Fitting a nanobody to a bacterial nucleotidyltransferase

The surface this nanobody covers is a largely helical patch near the C-terminus of a bacterial nucleotidyltransferase, where leucines and alanines lie among charged side chains and neighboring loops. All structures and outcomes here are model predictions, untested by experiment.

The target sequence: MNRRDVLSEIRNLKLPAGEYIVVGGAALAARGIRDTDDIDIVVTQSLFAELERAGWALKIRPNGKPGLHRGRVEAYLDVNCGDFERSTPWLLAHAELVDEIPVIDLETLARFKAGYGREKDVQDLRLIAKHLLMKDAAGEGAA

The starting nanobody: DVQLQASGGGSVQAGGSLRLSCVASQNLSINYMRGWYRQVPGSQRERVALIIGNFTEAAGSVEGRFTISRDNAKNSIYLQMNNLKPEDSAVYYCRATLDGVYWGQGTQVTVSS

Structure prediction before any mutation:
Amino acid sequence: MNRRDVLSEIRNLKLPAGEYIVVGGAALAARGIRDTDDIDIVVTQSLFAELERAGWALKIRPNGKPGLHRGRVEAYLDVNCGDFERSTPWLLAHAELVDEIPVIDLETLARFKAGYGREKDVQDLRLIAKHLLMKDAAGEGAA
Amino acid sequence: DVQLQASGGGSVQAGGSLRLSCVASQNLSINYMRGWYRQVPGSQRERVALIIGNFTEAAGSVEGRFTISRDNAKNSIYLQMNNLKPEDSAVYYCRATLDGVYWGQGTQVTVSS
Repeated sequence: MNRRDVLSEIRNLKLPAGEYIVVGGAALAARGIRDTDDIDIVVTQSLFAELERAGWALKIRPNGKPGLHRGRVEAYLDVNCGDFERSTPWLLAHAELVDEIPVIDLETLARFKAGYGREKDVQDLRLIAKHLLMKDAAGEGAA
Repeated sequence: DVQLQASGGGSVQAGGSLRLSCVASQNLSINYMRGWYRQVPGSQRERVALIIGNFTEAAGSVEGRFTISRDNAKNSIYLQMNNLKPEDSAVYYCRATLDGVYWGQGTQVTVSS
């Protein structure tokens, strides 16, 4: 899924504003940095309950916490990895809008990926750093 | 609360070199995004170079001329600036992210032609 696919898929979910944020590889795809195979979102407790009632399939993560999935979309209450934590209210308050879609900021995403430390996360850190350092990139560092 | 102290700025002629230092008041973990930024009066701060864990990268405008490094035993990061140009003249700030964003006070770099 490229930028267009990710943004279209999220819009078709018609999720309530202020209740979710796009994270992981989908956050990179939404910015045109790389493609992704799936869409990870962090949601409020209220939205999580709503999605479960709407028939999203329950999946228990390796850390024992619940997740929900439908197709390529996975919903979590948090993405904390033990070494780096950000509360869901904090993530929602600091979301960046990409074509009106709330997406995790790249600095926070980079910190999560540095905490995970897998080879693919290191590759993503390079892409994020190059994107953040592009002086002529539209909207980079703009206030 | 983290405090950052930047130093090493000064005046130099074009083609010269400077080494900036930034000392943190506490140990920085591998999970911190650390970096050097610069600002010319009337403009926004721009990113110059970044560290995340063992990964480092510099902006395209300074690639091959500027190198960011760290010494975790000294709670320090550095910016080696070689082949300086007048357009590199700015206030340079170090930045670290922990439970919040922390900035150094800045150090002036002035490059004369």

Numbering runs sequentially along each chain, with no antibody scheme. Swaps are always in the binder, and each design is built on and compared with the best design so far.

Should D99G be avoided? D99, in CDR3, only grazes the target's R86. Here, yes: predicted binding drops sharply. The model cannot place the variant with confidence, which so faint a contact does not explain.

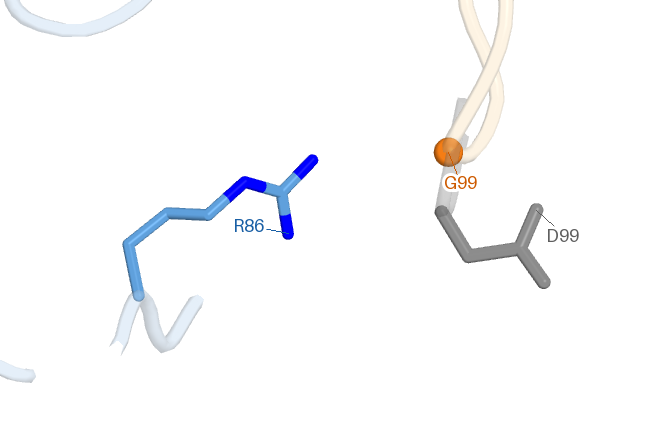
D99G near target R86, with the old side chain gray, the new one orange and target residues blue. Here and below, any dashes link polar atoms that lie close in one sampled model; the text follows the consensus of the predictions, so the two can differ.

Does the E57L variant hold the target more tightly? E57, in CDR2, rests against the target's A129, K130 and L133. Seemingly not; its predicted grip loosens greatly. No reliable pose emerges, perhaps because an acid suits the nearby lysine better than leucine does.

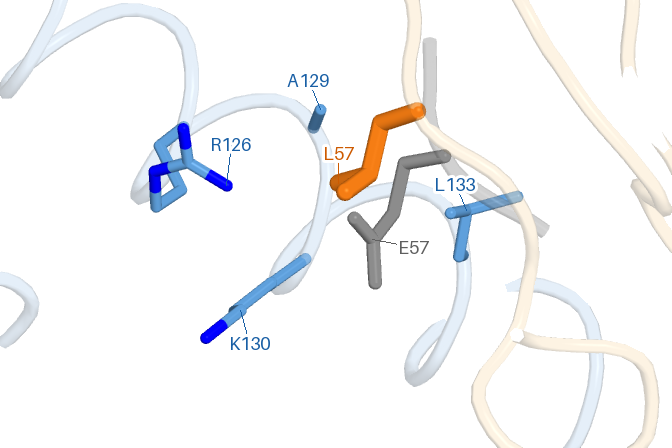
E57L with target R126, A129, K130 and L133.

Do Y32Q, E57W and R95Y together strengthen binding? Y32 in CDR1 brushes target R111, E57 lies against A129, K130 and L133, and R95 in CDR3 forms a salt bridge with target E107. No, predicted binding gets much weaker. The pose is uncertain, and although losing two charges could be the cause, no single swap can be blamed.

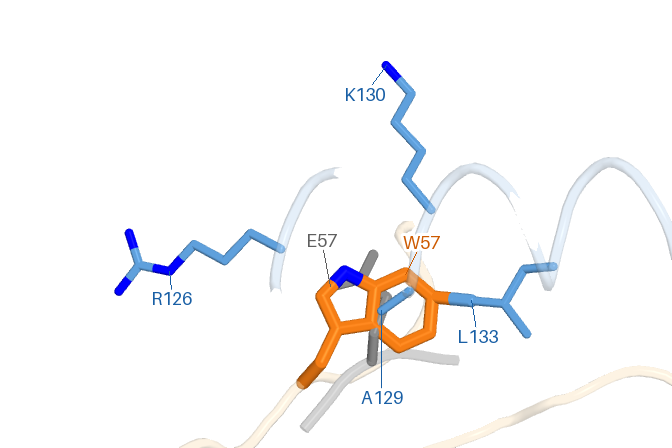
E57W with target R126, A129, K130 and L133.

Would N54R, T97F and D99G leave the binder binding any differently? N54 in CDR2 has no stable contact, T97 in CDR3 hydrogen-bonds to target E107 and R111, and D99 grazes R86. Yes, it is predicted to bind far more strongly, and this becomes the best design so far. F97 lies against the target's E107 and T108, while R54 skims V122 and Q123, and G99 skims F84, R86 and W90. The ring may cover this helix better than threonine, but the swaps share the credit, and D99G alone fared badly.

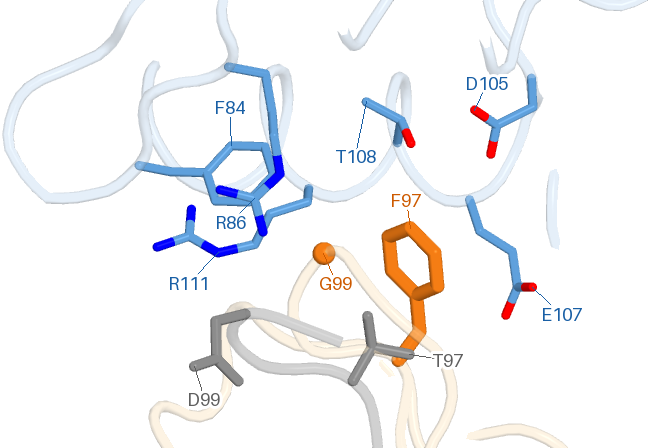
T97F and D99G with target F84, R86, D105, E107, T108 and R111.

Is a colleague right to suspect that F97K binds more poorly? F97 sits on the target's E107 and T108. Yes, predicted binding falls steeply, and no dependable pose remains. Lysine might seem a natural partner for E107, but the site appears to value the ring's broad face over a charge.

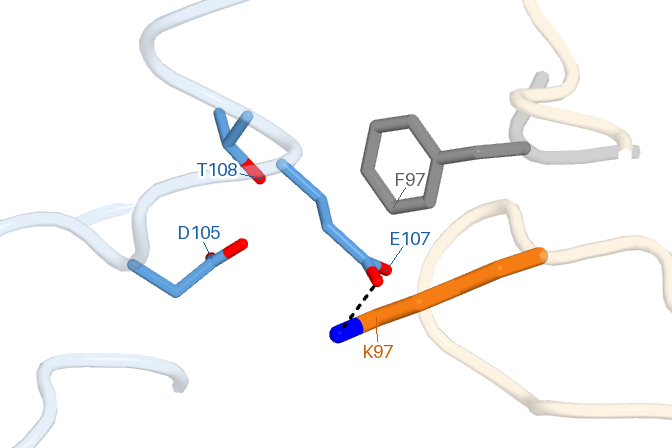
F97K with target D105, E107 and T108.

Should L50I be avoided? L50, in CDR2, nestles against the target's A129, L132 and L133. Yes, computed binding drops a long way. Isoleucine touches the same residues, but binder I52 loses target L125, and binder E57 loses a salt bridge it had formed with R126. Branching closer to the backbone may unsettle these neighbors.

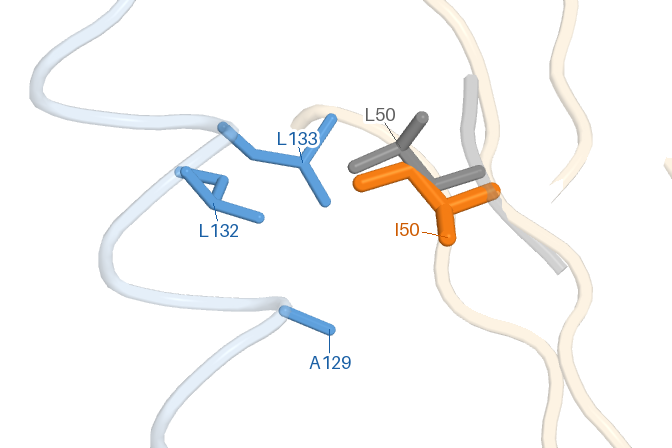
L50I with target A129, L132 and L133.

Does the R54Y variant hold on more tightly? R54 only just reaches the target's V122 and Q123. Seemingly not; its modelled grip loosens. Tyrosine finds no lasting contact, so arginine's reach or charge may help at this edge.

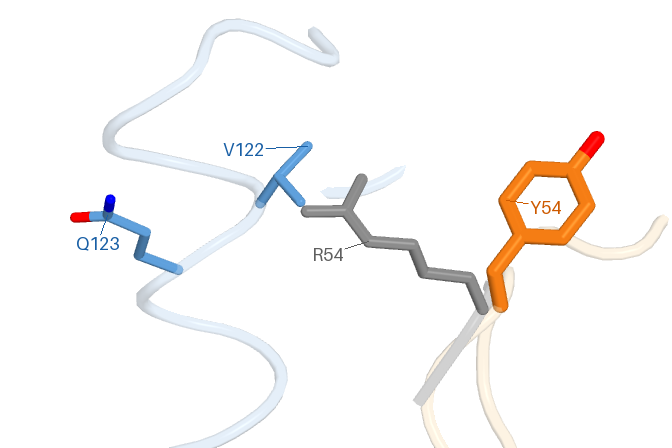
R54Y with target V122 and Q123.

Do L50R, A59S and R95K strengthen the hold? L50 sits on target A129, L132 and L133, A59 in CDR2 brushes L133, and R95 pairs with E107. No, predicted binding gets far weaker, with no trustworthy pose. A charge on the leucine patch is a plausible culprit, though the swaps are not separated.

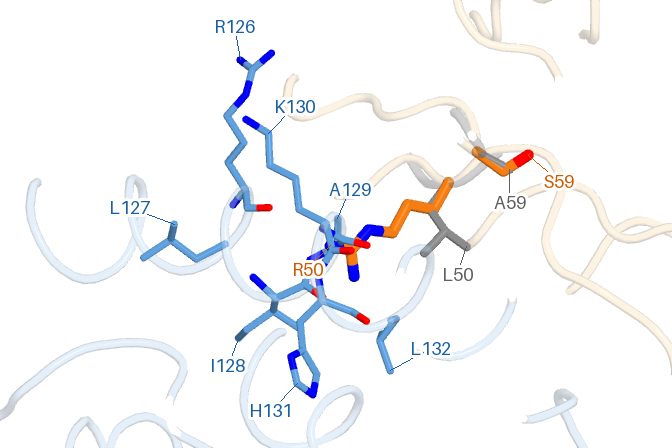
L50R and A59S, with the variant laid onto the earlier design's pose, beside target residues R126 through L132.

Would N31W change how well the binder binds? N31, in CDR1, tucks against the target's R111 and A114. Yes, it is predicted to bind much more weakly. Tryptophan makes no stable contact, and binder R47 and I52 also lose interactions, suggesting that the ring is too bulky for this spot.

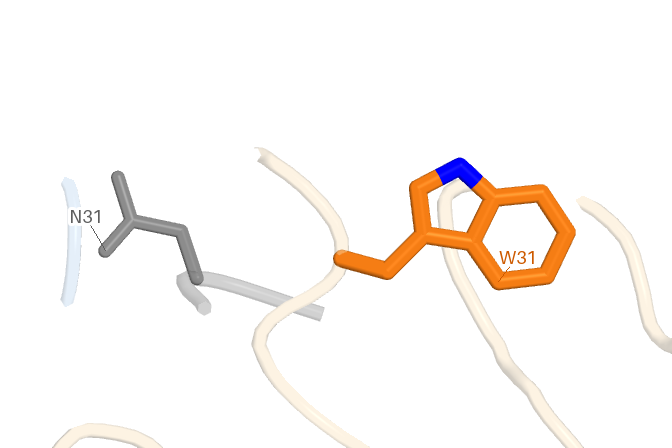
N31W, with the old binder laid onto the new pose and no target residue close enough to draw.

Is it true that F97L binds more poorly? F97 spans the target's E107 and T108. Yes, by a wide predicted margin. Leucine keeps only E107, the pose shifts, and binder M33 loses target E107 and L132. Being hydrophobic is apparently not enough without the ring's size or shape.

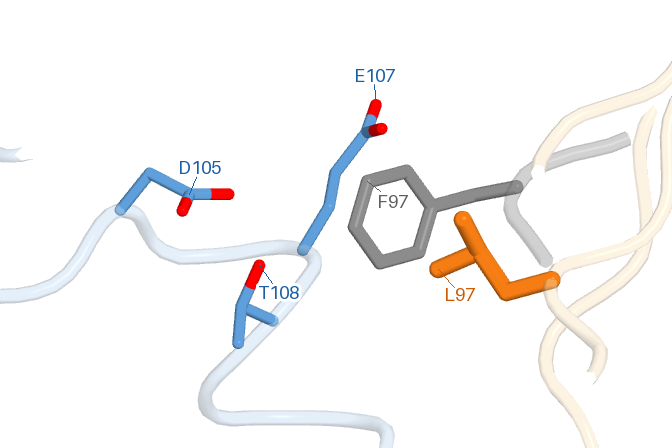
F97L with target D105, E107 and T108.

Should G99D, which restores the original residue, be avoided? G99 lightly touches the target's F84, R86 and W90. Not necessarily; it is neutral in the model, and glycine stays. D99 gains a backbone hydrogen bond to R86 and binder R54 pairs with target E119, while some packing is lost elsewhere. Glycine therefore seems inessential to the earlier gain.

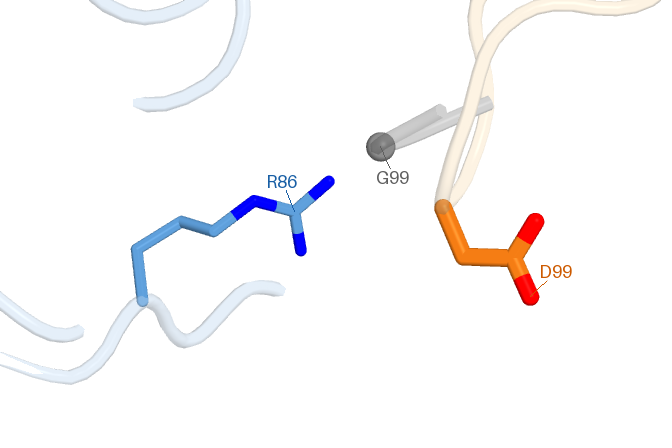
G99D near target R86, with the old binder laid onto the new pose.

Does the L98D variant grip more tightly? L98, in CDR3, now has only a glancing contact with target R86. Seemingly yes; predicted binding improves, making this the best design so far. D98 forms a backbone hydrogen bond with target R111, and binder N31 gains a hydrogen bond to D83. An acid probably suits these nearby arginines better than an underused leucine.

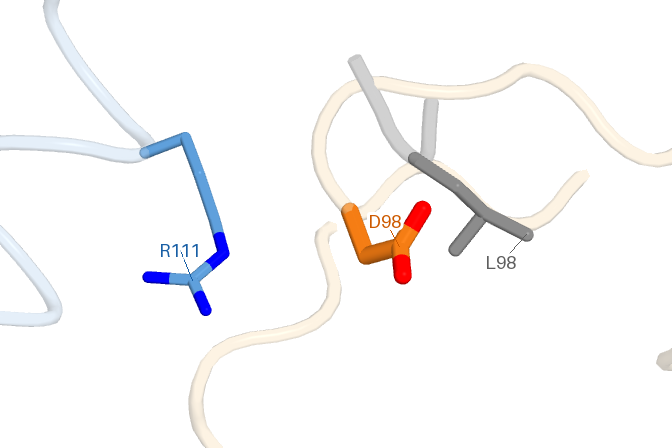
L98D with target R111.

Does F97S strengthen the hold? F97 still covers the target's E107 and T108. No, predicted binding gets much weaker. Serine hydrogen-bonds to E107, as the original threonine did, and binder N31 loses its bond to D83. A small polar contact seems a poor trade for the ring's packing.

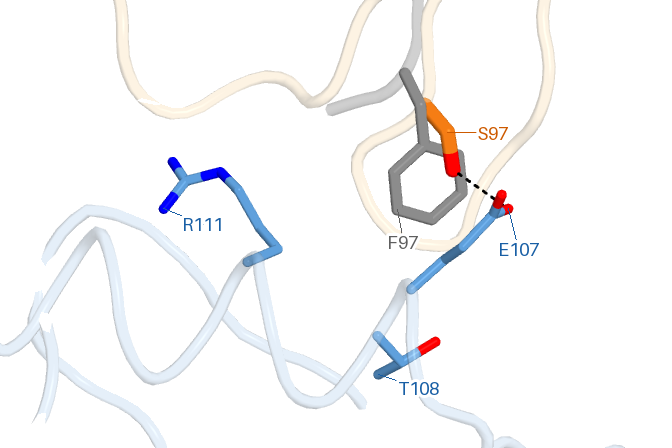
F97S with target E107, T108 and R111.

Would L50E make any difference? L50 rests on the target's A129, L132 and L133. Yes, the variant is expected to bind far more weakly, and the model settles on no convincing pose. Burying a carboxylate against these nonpolar side chains is probably costly.

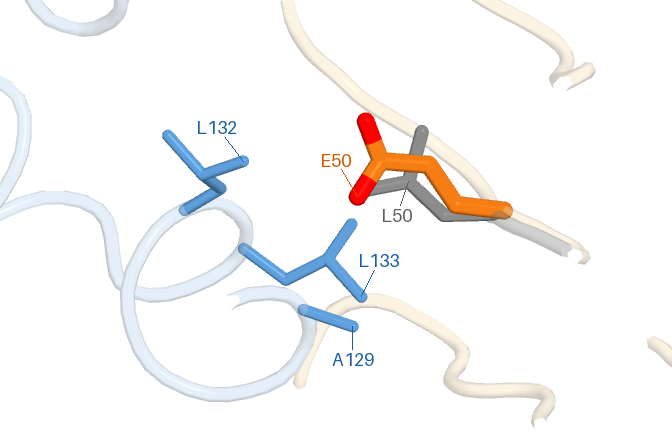
L50E, with the variant laid onto the earlier design's pose, beside target A129, L132 and L133.

Would a colleague be right that F55V binds more poorly? F55, in CDR2, leans on the target's V122, L125 and R126. No, it is predicted to bind more strongly and becomes the best design so far. Valine keeps L125 and R126, while binder N31, I52 and D98 add contacts with target R111, A114 and F84, respectively. The smaller side chain may let the loops settle closer.

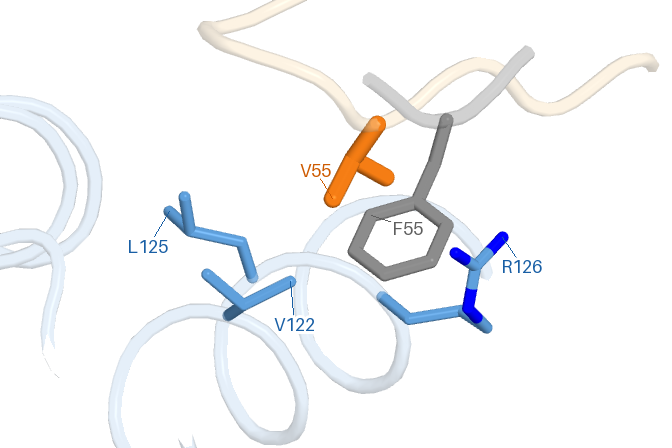
F55V with target V122, L125 and R126.

Should T56Y be avoided? T56, in CDR2, scarcely reaches target R126. Not necessarily; predicted binding is about the same, and threonine stays. Tyrosine makes the same faint contact, so this position probably lies outside the working interface.

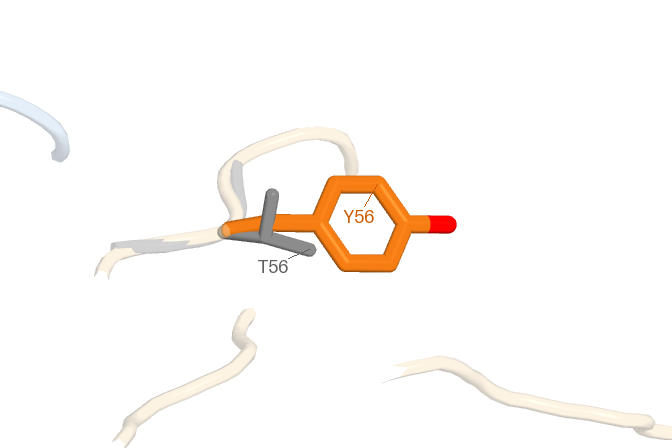
T56Y, with no target residue close enough to draw.

Does a variant with S29P, L50R and F97Y hold on more tightly? S29 in CDR1 brushes target D83, L50 sits on A129, L132 and L133, and F97 covers E107 and T108. Seemingly not; its predicted grip loosens drastically, leaving no credible pose. L50R is again suspect, but proline and tyrosine cannot be judged separately.

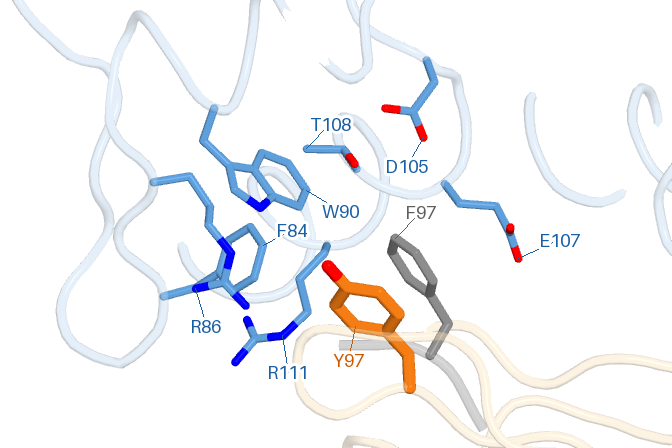
F97Y, with the variant laid onto the earlier design's pose, beside target F84, R86, W90, D105, E107, T108 and R111.

The best design overall carries N54R, F55V, T97F, L98D and D99G. It is predicted to bind far better than the start, with a confidently modelled interface.

Its sequence: DVQLQASGGGSVQAGGSLRLSCVASQNLSINYMRGWYRQVPGSQRERVALIIGRVTEAAGSVEGRFTISRDNAKNSIYLQMNNLKPEDSAVYYCRAFDGGVYWGQGTQVTVSS

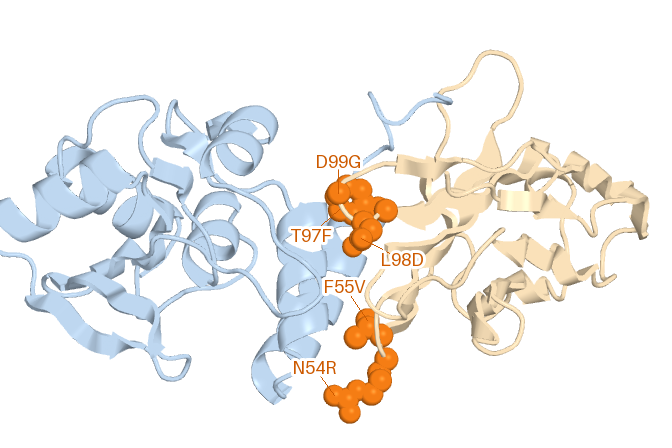
The final complex, with the target pale blue, the binder pale orange and side chains that differ from the start as orange spheres.

For this target, the predictions favor closely fitted nonpolar side chains flanked by complementary charges. Binder L50 covers target A129, L132 and L133, supported by M33 and I52, and valine suits position 55 better than phenylalanine against L125 and R126. Position 97 favors phenylalanine over the target's E107 and T108, and position 31 favors the compact, polar asparagine beside D83, R111 and A114.

Around these, the final model pairs binder E57 with target R126, D98 with R111, and R95 with E107 and E140, although R95 is never changed alone. Arginine is preferred to tyrosine at 54, while 56 tolerates tyrosine and 99 accepts glycine or aspartate once R54 and F97 are present. The predictions argue against isoleucine or a charge at 50, tryptophan at 31, nonpolar replacements at 57, and lysine, leucine or serine at 97.